Researcher: The target is ribonuclease H from the Patescibacteria group.

Target sequence: MPLYLGGDDSVQKSILLHYDVEIWTDGACINNGTPRARAAWAFVSGDTEMAGLVEGKQTNNVAEGLAIYHALVWAGEQGHKKIKLSTDSQISLFNLQKDPHKVKVNADIFHNIAAVIKKYGLVVQYIKVLGHSGDIGNDRVDKLANSTARG

Starting binder sequence: EAVVFRVRARVLRTDDGNWILAVVVVDDDDDDDADRPWPIWPLSRREAADFRVGDEIDFEYELDEDSDSDDFLEALARRR

Predicted structure:
């Protein structure tokens, strides 16, 4: 999707026009909200697919945050600087805009994300996607996260 | 457990005729990192029908940090 480049300079400065890599992230949690909850994180980028089980608190929102964390670590290790990252996680997108010490829940994940961004000098354009919207990358990562959570 | 975010959404139109929202969390003590790109929400034509290009909407939005609820666009449309 091309970005608007009209005469609004403040919007142009606020939107990343060029990026090195595009990543989709997702989390999944089977039986979310119950003692038997089992969560997994995933990301996809081109031919790369990565996923893992959540350690500790088993919630969908932990999985979503960890997916972003692992994706950005990977991107930094690959030497990418300008990242387009798509997620369906509304709360992650809002927490990412806060100073991590102001994040009330799961703050450690957002501290670690901020540290990765600083370590590698990343610039990240976040895109909100709707689950089940027909976005091929989001459909891919959703299937990966869910299959990983199921085991 | 619920978390309240104060947000500012701006409705934009791309050169190819699509609509997006640019959405930021507004903090009362700091906005000096102007280098970060704003997160964007692509809108379908149906979703865009509730808005006009150039709209800017400030409101408080509540999320349960333990749920995956995603009613942001509906909430924003009610505030317009």
């Amino acid at each position: 999707m091309p970005l608007y480049l009209g005469g609004d300079d403040s919007v142009q400065k606020s939107i990343l026009l060029h990026y090195d890599v595009e990543i989709w992230t997702d989390g999944a949690c089977i039986n979310n909200g119950t003692p038997r909850a089992r969560a997994a994180w995933a990301f996809v980028s081109g031919d790369t697919e990565m996923a893992g089980l959540v350690e500790g608190k088993q919630t969908n929102n932990v999985a979503e945050g960890l997916a972003i964390y692992h994706a950005l670590v990977w991107a930094g290790e690959q030497g990418h600087k300008k990242i387009k990252l798509s997620t369906d996680s509304q709360i992650s997108l809002f927490n990412l805009q806060k100073d991590p010490h102001k994040v009330k829940v799961n703050a450690d994940i957002f501290h670690n994300i901020a540290a990765v961004i600083k370590k590698y000098g990343l610039v990240v354009q976040y895109i909100k996607v709707l689950g089940h919207s027909g976005d091929i990358g989001n459909d891919r990562v959703d299937k990966l996260a869910n299959s990983t959570a199921r085991g | 457990e619920a978390v309240v975010f104060r947000v500012r959404a701006r409705v934009l139109r791309t050169d190819d005729g699509n609509w997006i929202l640019a959405v930021v969390v507004v903090d009362d003590d700091d906005d000096d990192d102007a280098d970060r790109p704003w997160p964007i929400w692509p809108l379908s034509r149906r979703e865009a029908a509730d808005f006009r290009v150039g709209d800017e909407i400030d409101f408080e939005y509540e999320l349960d940090e333990d749920s995956d609820s995603d009613d942001f666009l509906e909430a924003l449309a009610r505030r317009r």

Modeller: All structures and effects here come from computational prediction, not from measurement.

Researcher: The first trial makes the binder substitutions N18->G and L63->N. What is their predicted effect on binding?

Modeller: Neutral, so the starting design remains the incumbent. Position 18 stays clear of the target. L63, on the fourth strand, rests against the target's Q90, I91 and F94, while the polar asparagine keeps only I91. New binder backbone hydrogen bonds to Q90 may compensate.

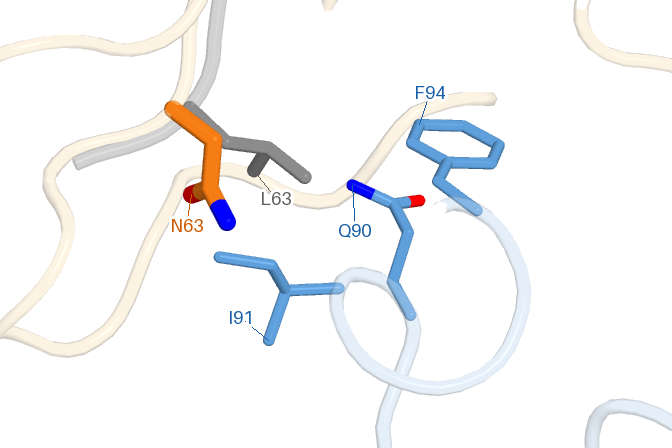
L63->N beside Q90, I91 and F94, with the old side chain gray, the new one orange and target residues blue. Dashes in these pictures mark polar contacts in a single prediction; only those that persist from model to model count as bonds in the text.

Researcher: How does D66->E alter the modelled interaction?

Modeller: It is essentially unaltered, and the incumbent stands. The loop aspartate forms a salt bridge with target K57, whereas the longer glutamate only grazes N32, G33 and N61. The binder's D27 and D29 also lose their bridges to target K102, suggesting these charge pairs are dispensable.

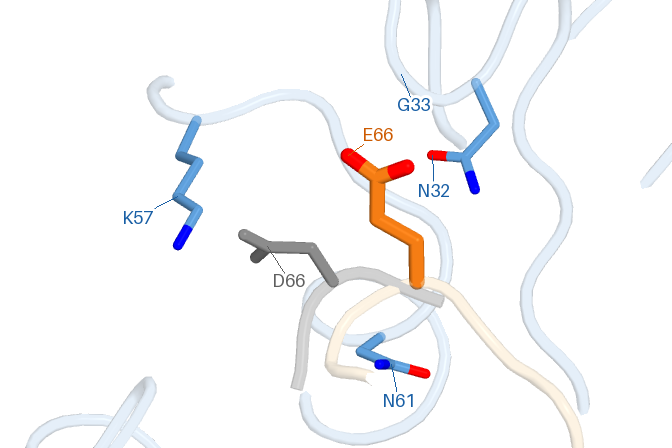
D66->E with target N32, G33, K57 and N61.

Researcher: Is the variant with R13->A and I40->V a stronger binder?

Modeller: No, it is predicted to bind about as well, and is set aside. Position 13 only skims the target either way. On the third strand, valine gives up isoleucine's contact with target I15, but keeps I127 and the backbone hydrogen bonds with Y126 and K128. Both side chains branch at the beta carbon, which suits strand pairing.

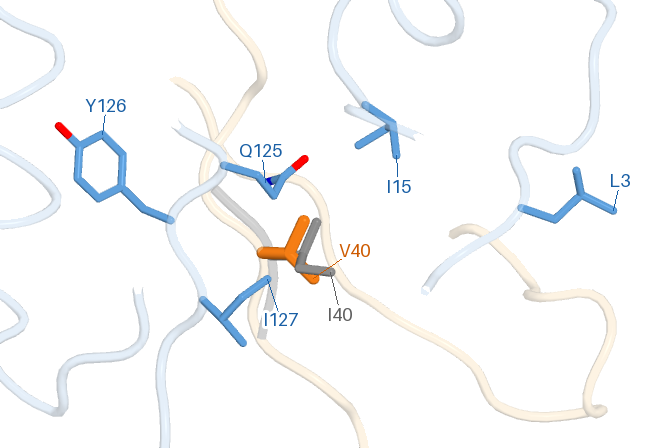
I40->V with target L3, I15, Q125, Y126 and I127.

Researcher: Is D27->E likely to make the binder stickier?

Modeller: No, binding is predicted to be unchanged, so aspartate stays. Either acid in this loop pairs with target K102. Glutamate also leans on K98, to no evident benefit.

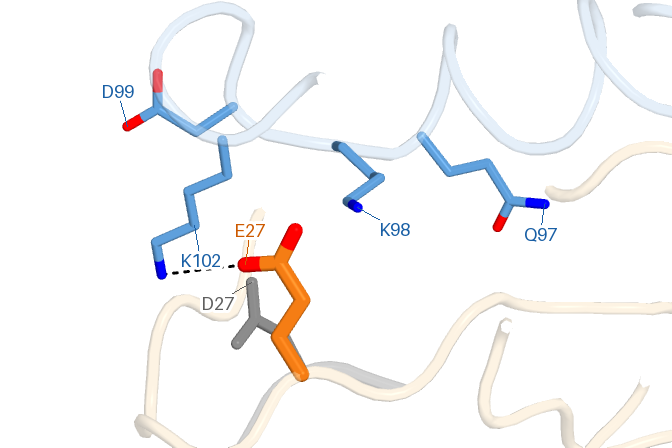
D27->E with target Q97, K98, D99 and K102.

Researcher: What happens to affinity when L63->Y is introduced?

Modeller: Predicted affinity holds steady, and leucine stays. Like asparagine, tyrosine keeps target I91 but loses Q90 and F94, while the binder's Y61 picks up Q90. The position seems tolerant of both size and polarity.

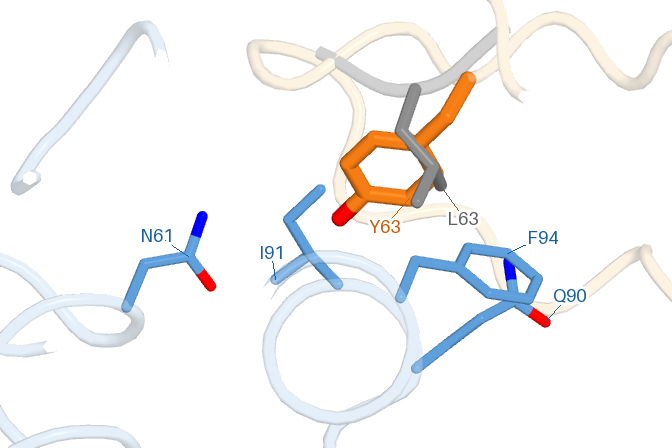
L63->Y with target N61, Q90, I91 and F94.

Researcher: Should W38->F be considered a gain-of-binding variant?

Modeller: Yes, it gains predicted binding and becomes the incumbent. The loop tryptophan lies against target S14 and hydrogen-bonds to it. Phenylalanine meets L3 and V11 instead, keeping the backbone bond to Q125. The binder repositions, bringing its V23 onto target F94 and its V25 onto K98. The smaller, wholly nonpolar ring probably suits those hydrophobic neighbours better.

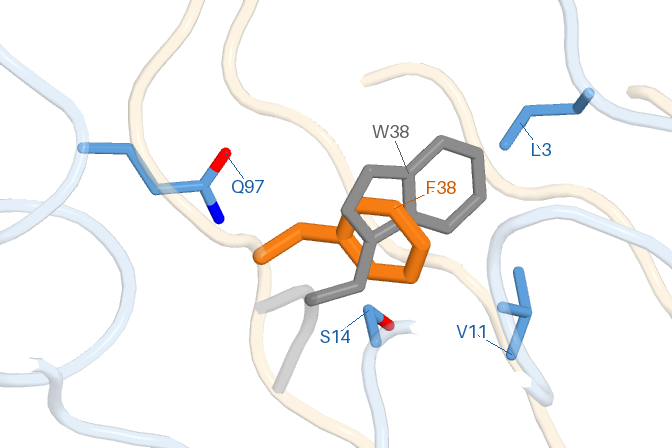
W38->F with target L3, V11, S14 and Q97.

Researcher: What is the predicted effect of D68->T?

Modeller: Negative, so the incumbent is retained. In the incumbent, this loop aspartate touches target S89 and hydrogen-bonds to Q90. Threonine makes no lasting contact, the binder moves, and its D66 and S67 lose backbone bonds to target N60 and N61. Aspartate may be anchoring the loop in this arrangement.

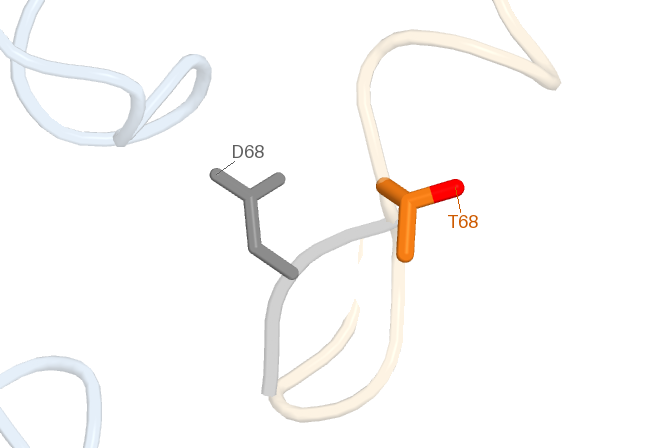
D68->T, with the old binder overlaid on the new pose and no target residue near enough to draw.

Researcher: How do V24->Q and P39->S together alter the interaction?

Modeller: The modelled interaction is enhanced, and both enter the incumbent. On the second strand, V24 only brushes target Q97, while glutamine settles against L5. On the third, proline lies against target L93, Q97 and Y126, while serine uses its polar character to hydrogen-bond with Q97. The binder shifts, and its W41 reaches target L93. Neither substitution can be credited alone.

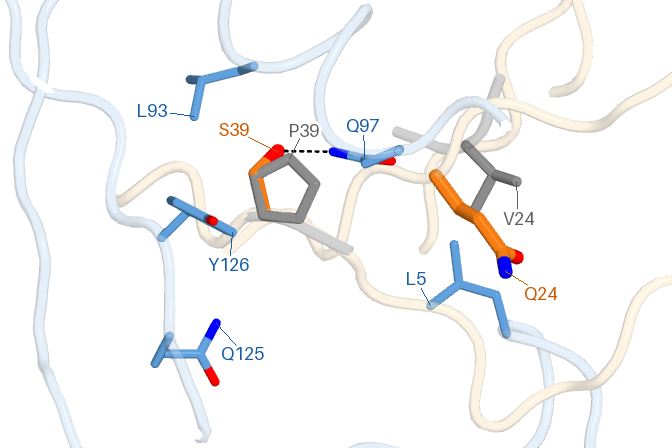
P39->S and V24->Q with target L5, L93, Q97, Q125 and Y126.

Researcher: Does combining Q24->R with F59->P give a stronger binder?

Modeller: No, a weaker one is predicted, and both are dropped. Arginine loses glutamine's contact with target L5 and merely skirts Q97. Position 59 is off the interface, but proline lacks a backbone NH and could disturb the fourth strand. Either might be responsible.

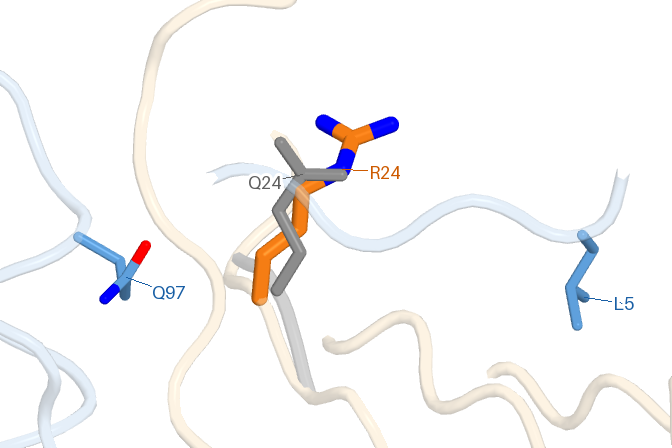
Q24->R with target L5 and Q97.

Researcher: Are F5->M and W41->E likely to make it stickier?

Modeller: No, it is expected to be far less sticky, so the incumbent stays. F5, on the first strand, covers target I91, F94, N95 and K98, and methionine keeps only F94 and K98. W41 spans target Q90, L93, F94 and K128, and glutamate keeps only K128. Removing both rings plausibly uncovers the hydrophobic face of the target's helix, though their shares cannot be separated.

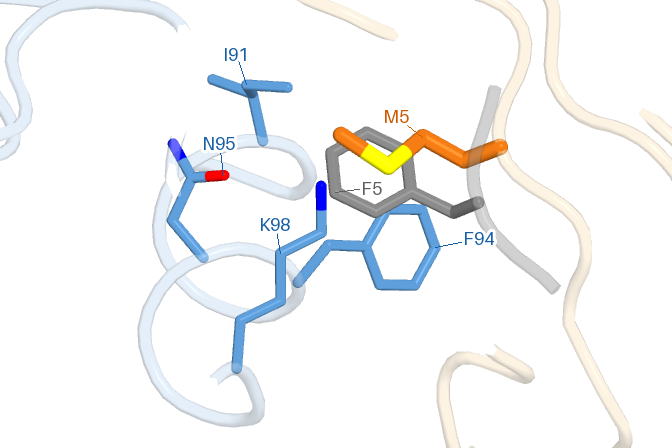
F5->M with target I91, F94, N95 and K98.

Researcher: What happens to affinity with R8->L and F38->Y?

Modeller: Predicted affinity falls sharply, and neither is kept. Unlike arginine, leucine on the first strand engages the target, touching V11 and forming a backbone bond with D8. The incumbent's F38 nestles among target L5, V11, S14 and I15, whereas tyrosine keeps V11 and hydrogen-bonds to S14. The binder moves, and its F5 loses target I91 and K98. The hydroxyl may suit this nonpolar site poorly, but leucine could equally drive the rearrangement.

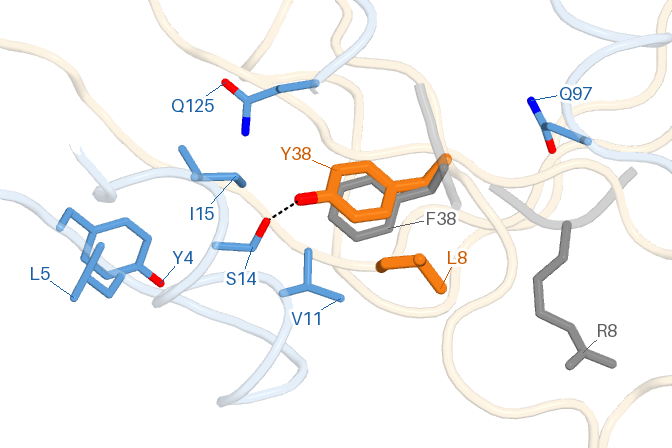
F38->Y and R8->L with target Y4, L5, V11, S14, I15, Q97 and Q125.

Researcher: Do R8->F and D30->W make a gain-of-binding variant?

Modeller: No, the prediction is neutral and the incumbent stands. Neither original residue engages the target. Phenylalanine doesn't either, and the loop tryptophan only grazes target Q97. Large rings presumably add little without a surface to bury against.

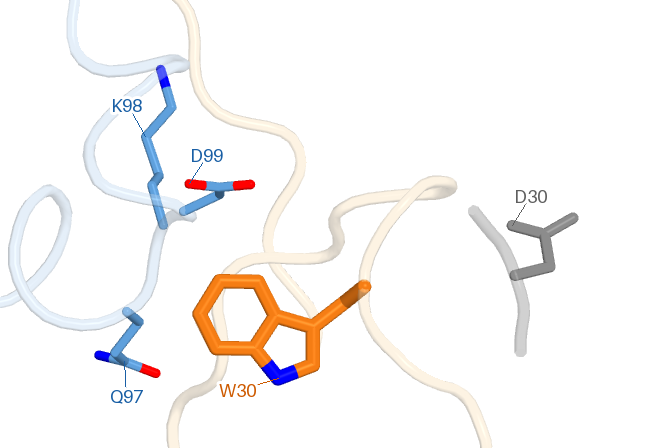
D30->W with target Q97, K98 and D99, the old binder overlaid on the new pose.

Researcher: What is the predicted effect of A22->I with D68->T?

Modeller: Positive, and the pair joins the incumbent. On the second strand, isoleucine meets target V11 as alanine does, but offers more nonpolar surface. The binder resettles, with its V7 and V23 gaining target F94 and its I40 gaining I15, although W41 leaves L93 and F94.

Threonine at 68 only brushes target Q90. It is unfavorable in the earlier trial, but this time the aspartate it replaces only skims N60 and N61, so there may be less to lose. With the background changed, that earlier result cannot assign the gain to isoleucine.

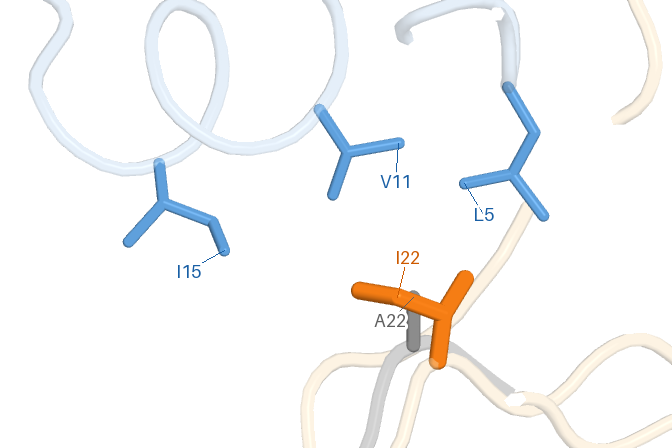
A22->I with target L5, V11 and I15.

Researcher: How do D27->E and D33->N alter the interaction?

Modeller: They leave the modelled interaction much the same, and are not carried forward. Glutamate again preserves the salt bridge to target K102, now adding a hydrogen bond to the backbone of D99. Loop position 33 has no lasting contact in either form.

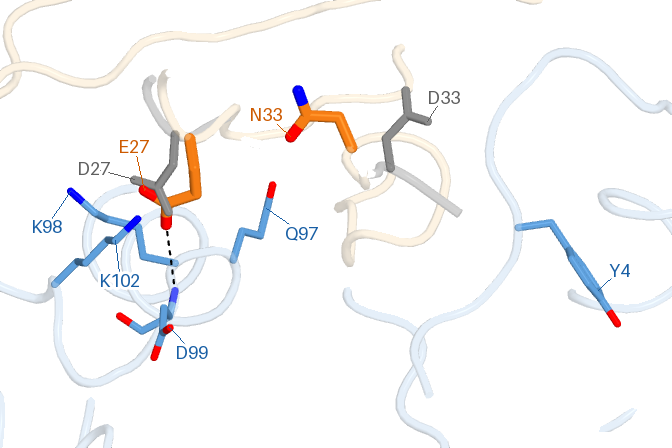
D27->E and D33->N with target Y4, Q97, K98, D99 and K102.

Researcher: Is the variant with R10->K and V23->S a stronger binder?

Modeller: No, it is predicted to be much weaker, so the incumbent remains. On the first strand, lysine rests on target L5, which arginine only brushes. On the second, V23 sits against target F94, while serine hardly reaches F94 or Q97. The binder shifts, its I40 losing target I15 and its W41 losing L130. A small polar residue beside F94 is a plausible cause, though lysine may contribute.

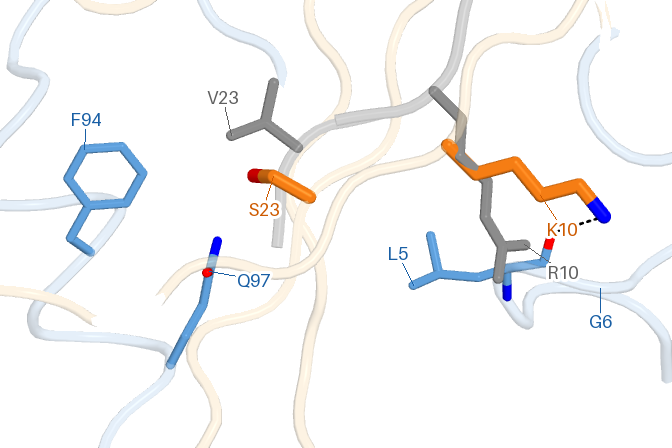
R10->K and V23->S with target L5, G6, F94 and Q97.

Researcher: Is A34->P likely to make the binder stickier?

Modeller: No, predicted binding is about the same, and alanine stays. Neither residue holds on to the target, and the loop seems to accommodate proline's rigidity.

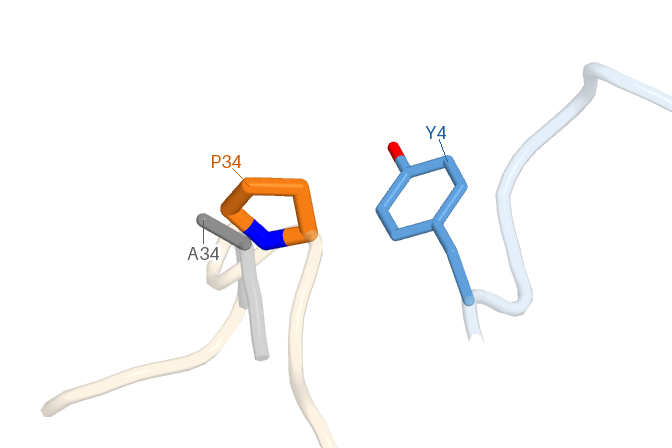
A34->P with target Y4.

Researcher: Which design is best overall?

Modeller: The one carrying A22->I, V24->Q, W38->F, P39->S and D68->T. It is predicted to bind far better than the start, with a confidently modelled interface.

Final binder sequence: EAVVFRVRARVLRTDDGNWILIVQVVDDDDDDDADRPFSIWPLSRREAADFRVGDEIDFEYELDEDSTSDDFLEALARRR

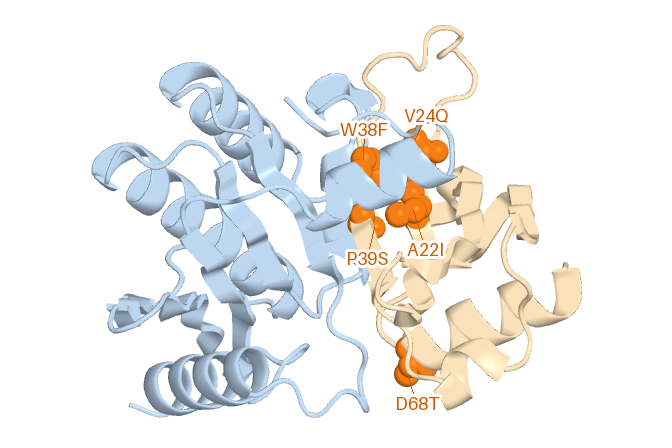
The whole final complex, with the target pale blue, the binder pale orange and side chains that differ from the start as orange spheres.

Researcher: What does this target want from a binder?

Modeller: The predictions favor nonpolar cover for the target helix around F94, supplied by the binder's F5, V7, V23, V25, L63 and F72, although 63 is forgiving. They also favor strand pairing with target Y126 and K128 through binder position 40, where isoleucine or valine serves. Next to it, W41 lies across target Q90, K128 and L130.

Toward target L3 and V11, phenylalanine is preferred to tryptophan at binder position 38, the only gain traced to a single substitution. Isoleucine at 22, glutamine at 24 and a serine at 39 that bonds to target Q97 each belong to a favorable pair. Either acid at 27 complements target K102, though that bridge appears secondary.

The predictions disfavor losing the rings at 5 and 41 together. Serine at 23, tyrosine at 38, arginine at 24 and proline at 59 also call for caution, although each appears only alongside another substitution. Extra bulk away from the interface brings no predicted benefit.